# An antibody against a bacterial deaminase

The surface this antibody Fv covers on 2-iminobutanoate/2-iminopropanoate deaminase, from Pseudomonadota, combines an acidic loop with a neighbouring helical face bearing lysines and aromatic rings. All structures and binding effects here come from calculation, with none measured.

Target: MERRFIEGTWQKKNRAFSPAVITKDGTTIWLAGHEAIHDDYGETLAGDFDAQTHQAFKLLTATLSETGGKLTNLVTMTVYILDARYGDNFIKIRKKYFENFPASALLTVSGFAHPDMMVEIQGIAVINDS

Starting design: VH: QVQLVESGGGVVQPGRSLRLSCAASGFNFDLYEMHWVRQAPGKGLEWVALINVIRPRFYYSDSVKGRFTISRDNSKNTLYLQLKSLRPDDTAVYYCVGRPFATGPNPLEHWGQGTLVTVSS VL: DIQMTQSPSSLSASIGDRVTITCRASRHISNRLNWYQHKPGRAPKLLIYEASKLKAGVPSRFSGSGSGTDFTFTISSLQPEDFATYYCQQYIYVPHAFGGGTKVDIK

The two are predicted to dock like this:
């Protein structure tokens, strides 16, 4: 499996995404939206956007681990947030999880399936054939 | 290369305090859940405390609750343990442990070599 | 608090022997159990995670099995470097309790 990350402008690099990612061969993993309103110990994450973002990445990693993949196998993600004011928080956190950035759209929505949700991440990963 | 280096151990009288530090390098410290584990002489491993990645949440074993305080400074890549009201049974080697918050297929758990705390009456 | 009962507490074995260590949790912990090797003067070393998954670089003679409350750790053919103390640890409930340890000594 080959991957090539199209280099974006400095503005796009600063927002932690690639304008495009090219893949050839490999197994495609179609991911549902991932979100979390509780941490691993059952404590609520209501009102804590940064914590929900970290926990969503953890859940994505767990799902990808079941496929033999890892978070850096993401080719693209669509990110839904409750309020545009959280966009920079998401970008700061995303920068921590990737060296080569996936393609991305980051969208504000009017709500989610649960009133405590503040962020949801959906994407596509590509891994090597096993 | 990954390193966790503990410091601040030593000999101290009962009732006194110590502060242990753990300097981290070679990995993304901000994304690691950090723990302290200790081993008293001739005893097994005992989990002591953890501090989460997500808005610091703290958890302690009952043996140290109310006396020990775990903390971290992500800007310095450093984990701390404040040991107060020390007792002779707190004598142990204290290990710093990092576990990735988002665990992949091969967890990148890291252990320091430990620092000795001796509480002698 | 969750209790982790590890047995035996010690055993004597010869090079080439099959060694089996058990760990029992007082509550259901799914597969959230690690196995560690600990030698004096060294930090503990993770061998097995998620009850049965071998950490990269760990020899294949080490294995783990079990789920729920009953777990088994096996060394299929003991080597000279395997004389150590072995610990299980659960990581689903706080406190992340260790078992009492099993010292594996030369016979």
């Amino acid at each position: 499996m080959e991957r090539r990350f199209i280099e974006g402008t400095w503005q796009k690099k600063n927002r932690a995404f690639s304008p495009a990612v090219i893949t050839k061969d490999g197994t495609t993993i179609w991911l549902a939206g991932h979100e979390a309103i509780h941490d691993d110990y059952g404590e609520t994450l209501a009102g804590d956007f940064d914590a929900q973002t970290h926990q969503a990445f953890k859940l994505l990693t767990a799902t990808l681990s079941e496929t033999g993949g890892k978070l850096t196998n993401l080719v693209t993600m669509t990110v839904y947030i409750l309020d545009a004011r959280y966009g920079d928080n998401f970008i700061k956190i995303r920068k921590k999880y990737f060296e080569n950035f996936p393609a991305s759209a980051l969208l504000t929505v009017s709500g989610f399936a649960h009133p405590d949700m503040m962020v949801e991440i959906q994407g596509i990963a590509v891994i090597n054939d096993s | 290369q990954v390193q966790l280096v503990e410091s601040g151990g030593g000999v101290v009288q009962p009732g006194r305090s110590l502060r242990l530090s753990c300097a981290a390098s070679g990995f993304n410290f901000d994304l690691y859940e950090m723990h302290w584990v200790r081993q008293a002489p001739g005893k097994g491993l005992e989990w002591v405390a953890l501090i989460n990645v997500i808005r610091p949440r703290f958890y302690y074993s009952d043996s140290v609750k109310g006396r020990f305080t775990i903390s971290r400074d992500n800007s310095k890549n450093t984990l701390y343990l404040q040991l107060k009201s020390l007792r002779p049974d707190d004598t142990a080697v204290y290990y710093c442990v990092g576990r990735p918050f988002a665990t992949g297929p091969n967890p990148l758990e890291h252990w320091g070599q430990g620092t000795l705390v001796t509480v002698s009456s | 608090d969750i209790q982790m009962t590890q047995s035996p507490s010690s055993l004597s074995a010869s090079i080439g022997d099959r060694v089996t260590i058990t760990c029992r949790a007082s509550r259901h912990i799914s597969n959230r159990l690690n196995w560690y090797q600990h030698k004096p003067g060294r930090a503990p070393k993770l061998l097995i995670y998620e009850a049965s998954k071998l950490k990269a670089g760990v020899p294949s003679r080490f294995s783990g099995s079990g789920s729920g409350t009953d777990f088994t750790f096996t060394i299929s053919s003991l080597q000279p470097e395997d004389f150590a103390t072995y610990y299980c640890q659960q990581y689903i409930y706080v406190p992340h309790a260790f078992g009492g340890g099993t010292k594996v000594d030369i016979k």

Antibody residues are marked VH or VL and numbered sequentially along each chain; unmarked residues belong to the target. Each step alters the parent, the best design so far.

## The helical face

What happens with VH L31S and VL V94P, where the leucine rests against K96 and Y97 and the valine against Y41? The predicted effect is strongly negative, and the parent stays. No reliable pose emerges; lost nonpolar contact at either site could be responsible.

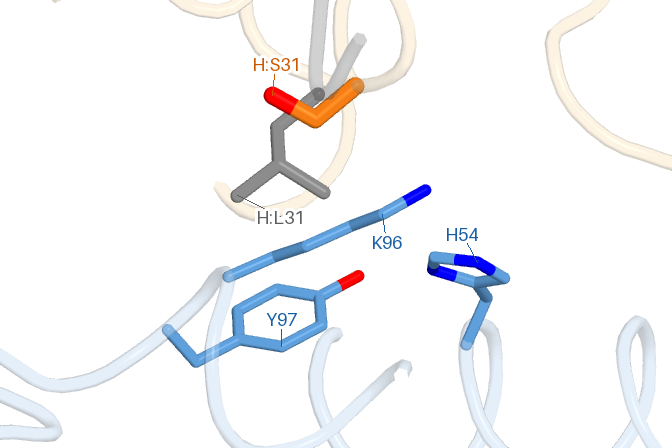
VH L31S near H54, K96 and Y97, with the old side chain gray, the new one orange and target residues blue. Here and below, any dashes link polar atoms that lie close in one sampled model; the text goes by what most predictions agree on, which may be fewer bonds.

VH R55 forms a salt bridge with D48, and VH A102 touches K58 and T61. How do VH R55G and A102L fare? The pair is predicted to bind better and becomes the parent. The leucine reaches F57, K58 and Y97, probably burying more nonpolar surface. The glycine makes no lasting contact, but VH R57 takes over the D48 bridge and trades E43 for L45.

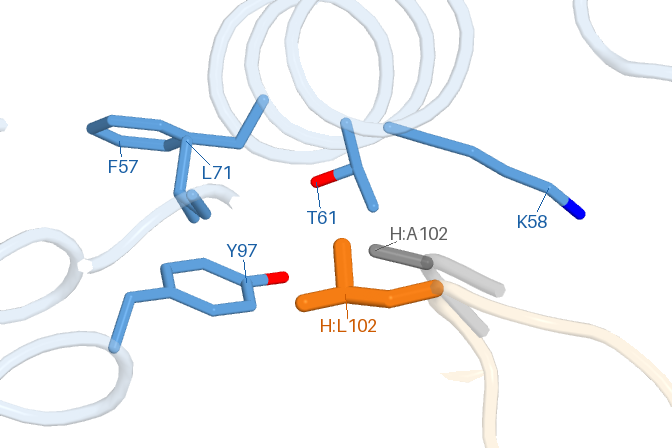
VH A102L beside F57, K58, T61 and Y97.

Can that leucine give way in VH L102I, alongside VH I54A, which shortens a side chain on A51 and H54, and VH R57E, which replaces the arginine holding T44, L45 and D48? The modelled interaction gets much weaker, so all are dropped. No pose is dependable. A glutamate facing D48 plausibly repels it, though the other swaps may contribute.

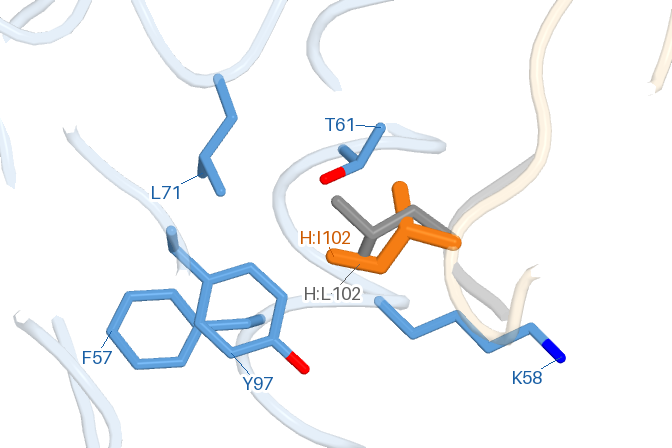
VH L102I beside F57, K58, T61 and Y97.

What about VH I54S, at that same contact with A51 and H54, paired with VL I92L, where the isoleucine grazes D40 and Y41? The predicted effect is positive, and both are kept. Each new residue only brushes those same neighbours, while VH D30 settles against K96 and VH L102 loses F57. These contacts do not clearly explain the gain.

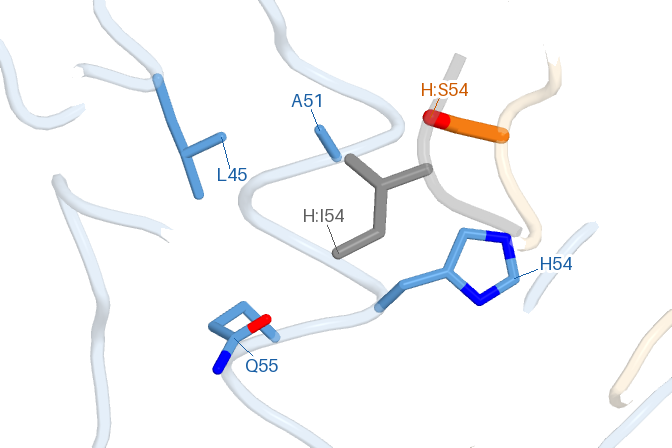
VH I54S near A51, H54 and Q55.

Suppose VH S54I reverses that swap, while VH T103K replaces a threonine skimming K58, T61 and A62? This variant is predicted to bind worse and is set aside. The isoleucine regains A51 and H54, but VH F101 loses Q55. Bulk at VH 54 may disturb nearby packing, or the new lysine, lightly touching K58 and T61, may meet charge repulsion.

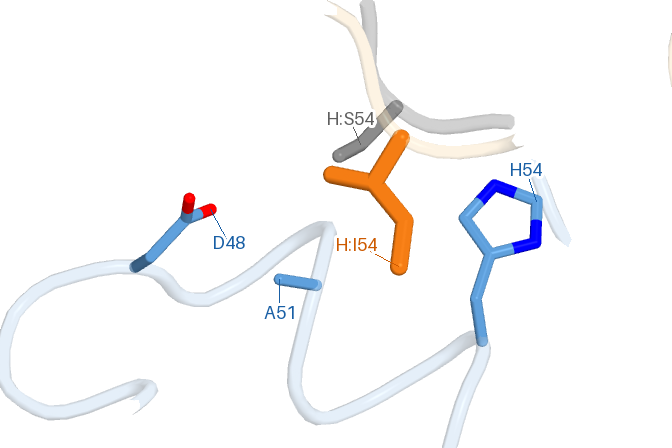
VH S54I near D48, A51 and H54.

VH L31 lies against K96 and Y97, and VH V53 against H54. What follows from VH L31Q and V53S? A large negative effect is predicted, leaving the parent in place. The model finds no convincing pose, perhaps because polar groups suit these ring and lysine surfaces poorly.

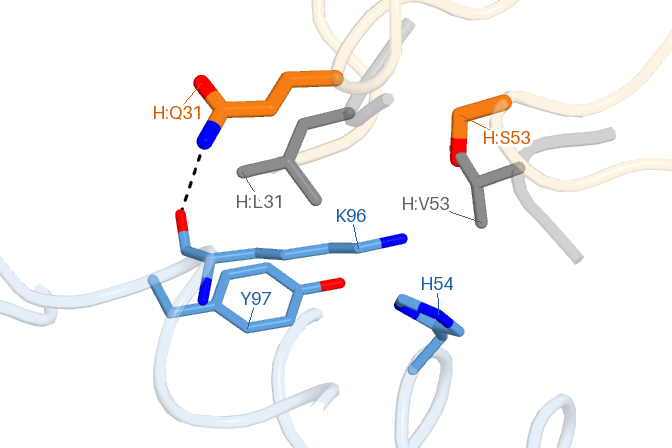
VH L31Q and V53S with H54, K96 and Y97.

## The loop around Y41 and D48

How does the design respond to VH N28K, at a glancing contact with K96, and VH E33N, at a hydrogen bond to Y41? It is predicted to bind far worse, and neither swap is taken. The pose is uncertain, but a shorter, neutral asparagine may fail to hold the tyrosine hydroxyl.

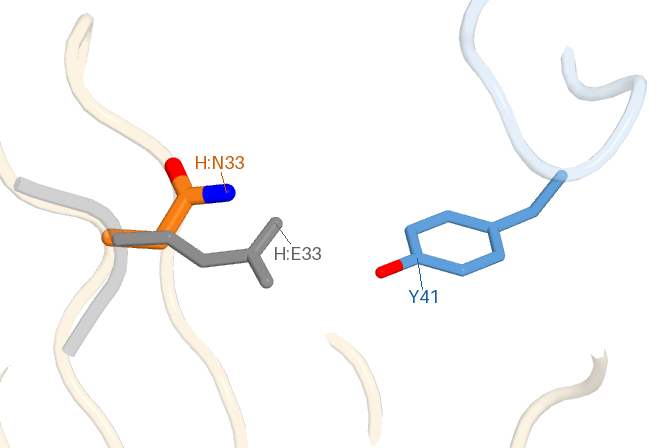
VH E33N beside Y41.

VH L31 meets K96 and Y97; VH R57 bridges D39 and D48 and contacts T44 and L45; VH Y59 bonds to D39 and leans on Y41 and E43. What do VH L31F, R57V and Y59N do together? The modelled interaction weakens sharply, and the parent stands. No trustworthy pose remains. Losing the arginine's charge and the tyrosine's reach could release the loop, and phenylalanine may fit poorly.

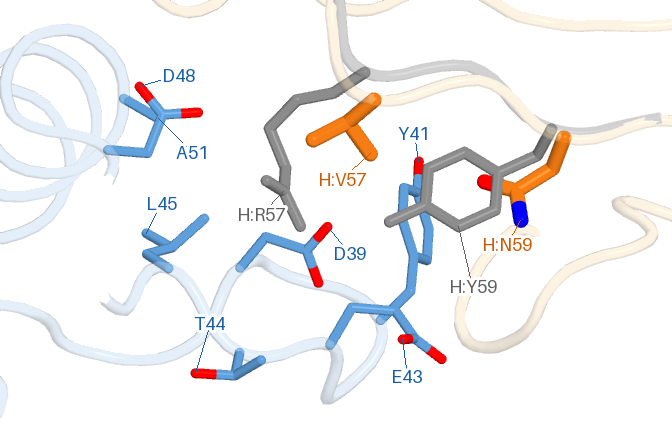
VH R57V and Y59N laid onto the parent's pose, near D39, Y41, E43, T44, L45 and D48.

Neither VH P56 nor VL Y93 steadily touches the target, so do VH P56T and VL Y93R matter? The predicted effect is positive, making this the new parent. The threonine hydrogen-bonds to D48, which proline cannot do, and the arginine brushes Y41, bringing positive charge toward the acidic loop. Either could help. Y41 also gains packing from VH E33, while losing VH Y59 and its hydrogen bond to VL H96.

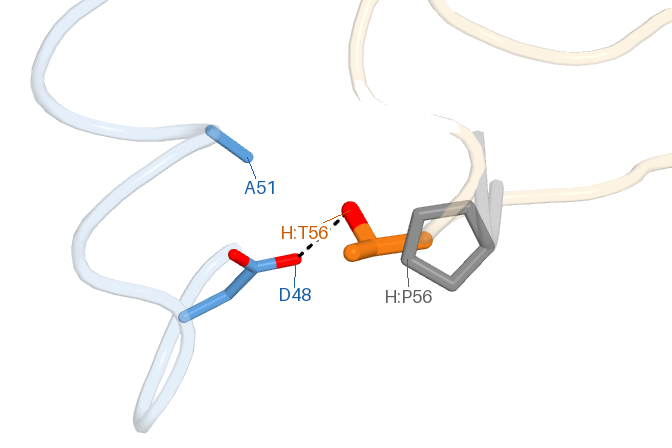
VH P56T near D48 and A51.

What if VH R57F replaces the arginine on T44, L45 and D48, and VL H96L the histidine against Y41? The pair is predicted to bind worse and is not kept. The leucine still meets Y41, but the phenylalanine rests only on E43. VH R99 gains a bridge to D40 while nearing the like-charged K58. The lost D48 bridge and T44 backbone bond are the likely cost.

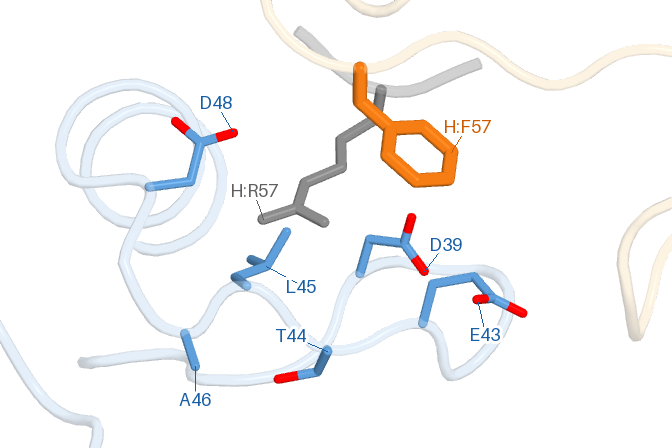
VH R57F among D39, E43, T44, L45, A46 and D48.

## Between the helices and the loop

VH D30 pairs with K96, while VH F101 lies across H54, Q55 and K58, its backbone bonded to K58. How do VH D30Q and F101N compare? The predicted effect is heavily negative, so the parent remains. Glutamine still touches and hydrogen-bonds to K96, and asparagine bonds to Y97. These bonds seem poor substitutes for a salt bridge and a broad ring.

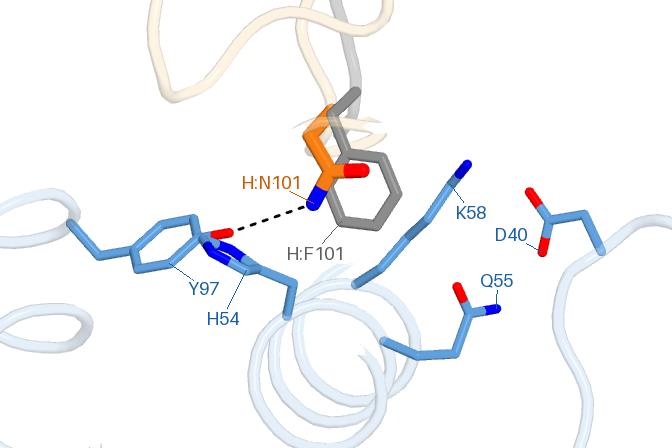
VH F101N near H54, Q55, K58 and Y97.

What comes of VL L92I and R93P, where both old residues skim Y41 and the leucine also D40? The modelled interaction is essentially unchanged, and the parent is retained. Isoleucine sits against Y41 and proline makes no steady contact, suggesting a tolerant edge or offsetting effects.

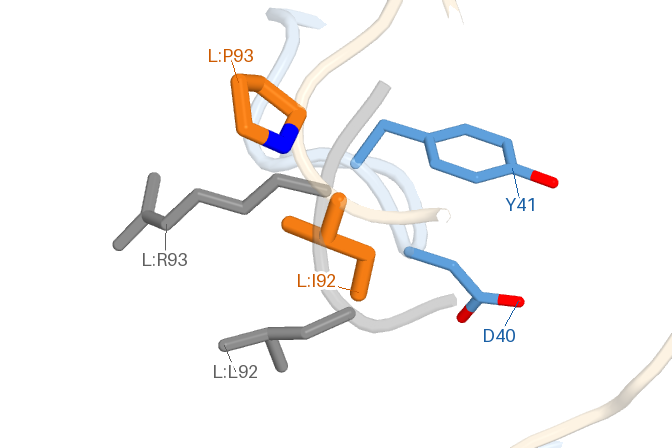
VL L92I and R93P near D40 and Y41.

VH V53 rests on H54, and VL Y91 just reaches Y41. Where do VH V53N and VL Y91M lead? Predicted binding is worse, and both are discarded. Asparagine keeps H54 and adds a hydrogen bond, methionine meets Y41, and VL R32 bonds to the D40 backbone. The added contacts leave the loss unexplained, though burying an amide may be costly.

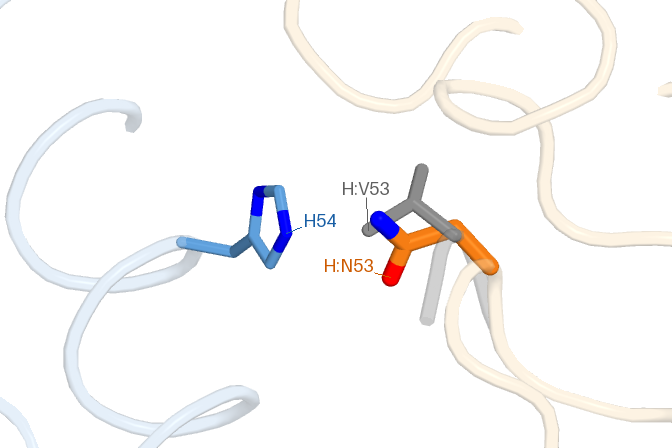
VH V53N beside H54.

How about VH N28K, VH T103A and VL H96L, whose old residues respectively graze K96, graze K58 and press against Y41? The modelled interaction gets stronger, and all three enter the parent. Lysine still grazes K96, alanine has no steady partner, and leucine keeps Y41. Nonpolar packing there may help, but no swap is isolated. VH N28K and VL H96L are tolerated here, which points toward VH E33N and R57F in the earlier losses.

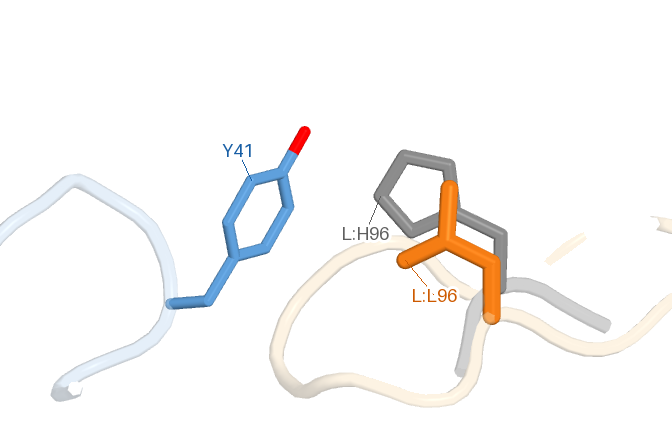
VL H96L beside Y41.

What do VH E33V and F101I bring, given that the glutamate holds Y41 and the ring covers H54, Q55 and K58? The predicted effect is negative, and the parent is unchanged. Valine loses Y41; isoleucine touches H54 and Y97 and retains only the backbone bond at K58. New contacts from VH K28 to K96, VH R99 to Y41 and VH L102 to T61 apparently cannot compensate.

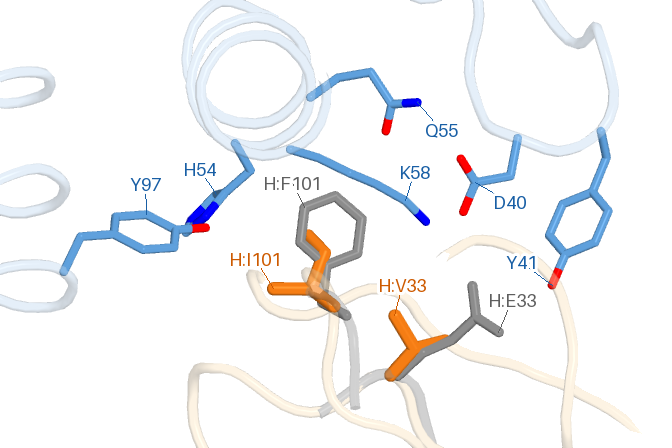
VH F101I and E33V near Y41, H54, Q55, K58 and Y97.

And if VH F101Q replaces that ring while VH R57L replaces the arginine gripping L45, D48 and the T44 and A46 backbones? The variant is predicted to bind much worse and goes no further. Leucine merely skims D39, L45, D48 and A51, and glutamine bonds only to the H54 backbone. Both loop and helix probably lose an anchor.

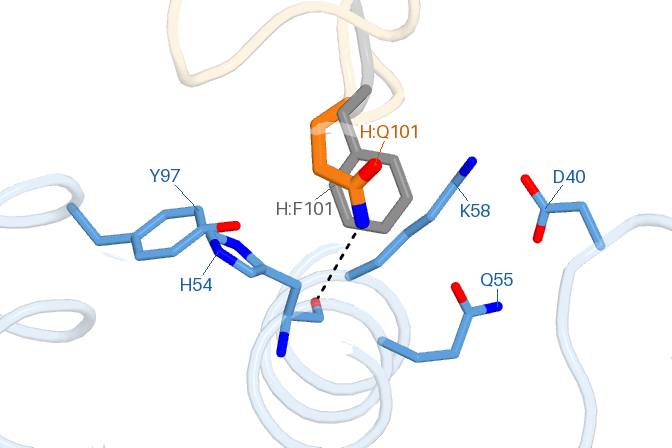
VH F101Q near H54, Q55, K58 and Y97.

Does a hydroxyl matter, with VH F101Y adding one to the ring on H54, Q55 and K58, and VL Y91F removing one from the ring grazing Y41? The modelled interaction gets weaker, so the parent holds. Tyrosine preserves the old contacts and adds hydrogen bonds to Q55, while phenylalanine settles on Y41. VH R99 engages D40 and Y41 but approaches K58. That repulsion, or burial of the hydroxyl, might explain the loss.

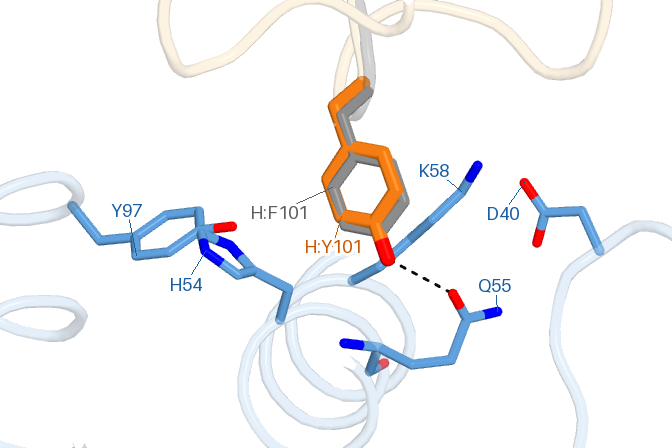
VH F101Y near H54, Q55, K58 and Y97.

## The whole interface

The best design carries VH N28K, I54S, R55G, P56T, A102L and T103A, with VL I92L, Y93R and H96L. It is predicted to bind far better than the start, with a confidently modelled interface.

Final design: VH: QVQLVESGGGVVQPGRSLRLSCAASGFKFDLYEMHWVRQAPGKGLEWVALINVSGTRFYYSDSVKGRFTISRDNSKNTLYLQLKSLRPDDTAVYYCVGRPFLAGPNPLEHWGQGTLVTVSS VL: DIQMTQSPSSLSASIGDRVTITCRASRHISNRLNWYQHKPGRAPKLLIYEASKLKAGVPSRFSGSGSGTDFTFTISSLQPEDFATYYCQQYLRVPLAFGGGTKVDIK

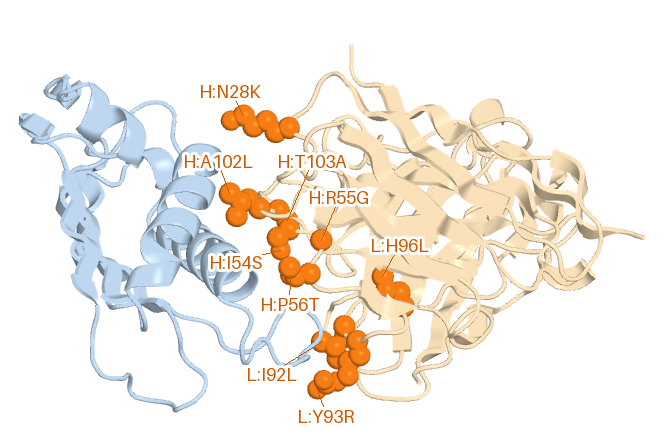
The final complex, with the target pale blue, the antibody pale orange and changed side chains as orange spheres.

On the acidic loop, the predictions favor arginine at VH 57 to hold D48 and nearby backbone, supported by threonine at VH 56 and tyrosine at VH 59. Around Y41, they favor glutamate at VH 33 and nonpolar packing from VH L50, VL V94 and VL L96.

On the helices, they favor phenylalanine at VH 101 across H54, Q55 and K58, leucines at VH 31 and 102 against Y97 and the lysines, valine at VH 53 on H54, and aspartate at VH 30 opposite K96. A small serine appears to suit VH 54.

Because swaps came in groups, these preferences are inferences. The predictions argue against removing the charge at VH 57 or 33, and against trading nonpolar packing at VH 31, 53 or 101 for polar groups, even when a new hydrogen bond forms.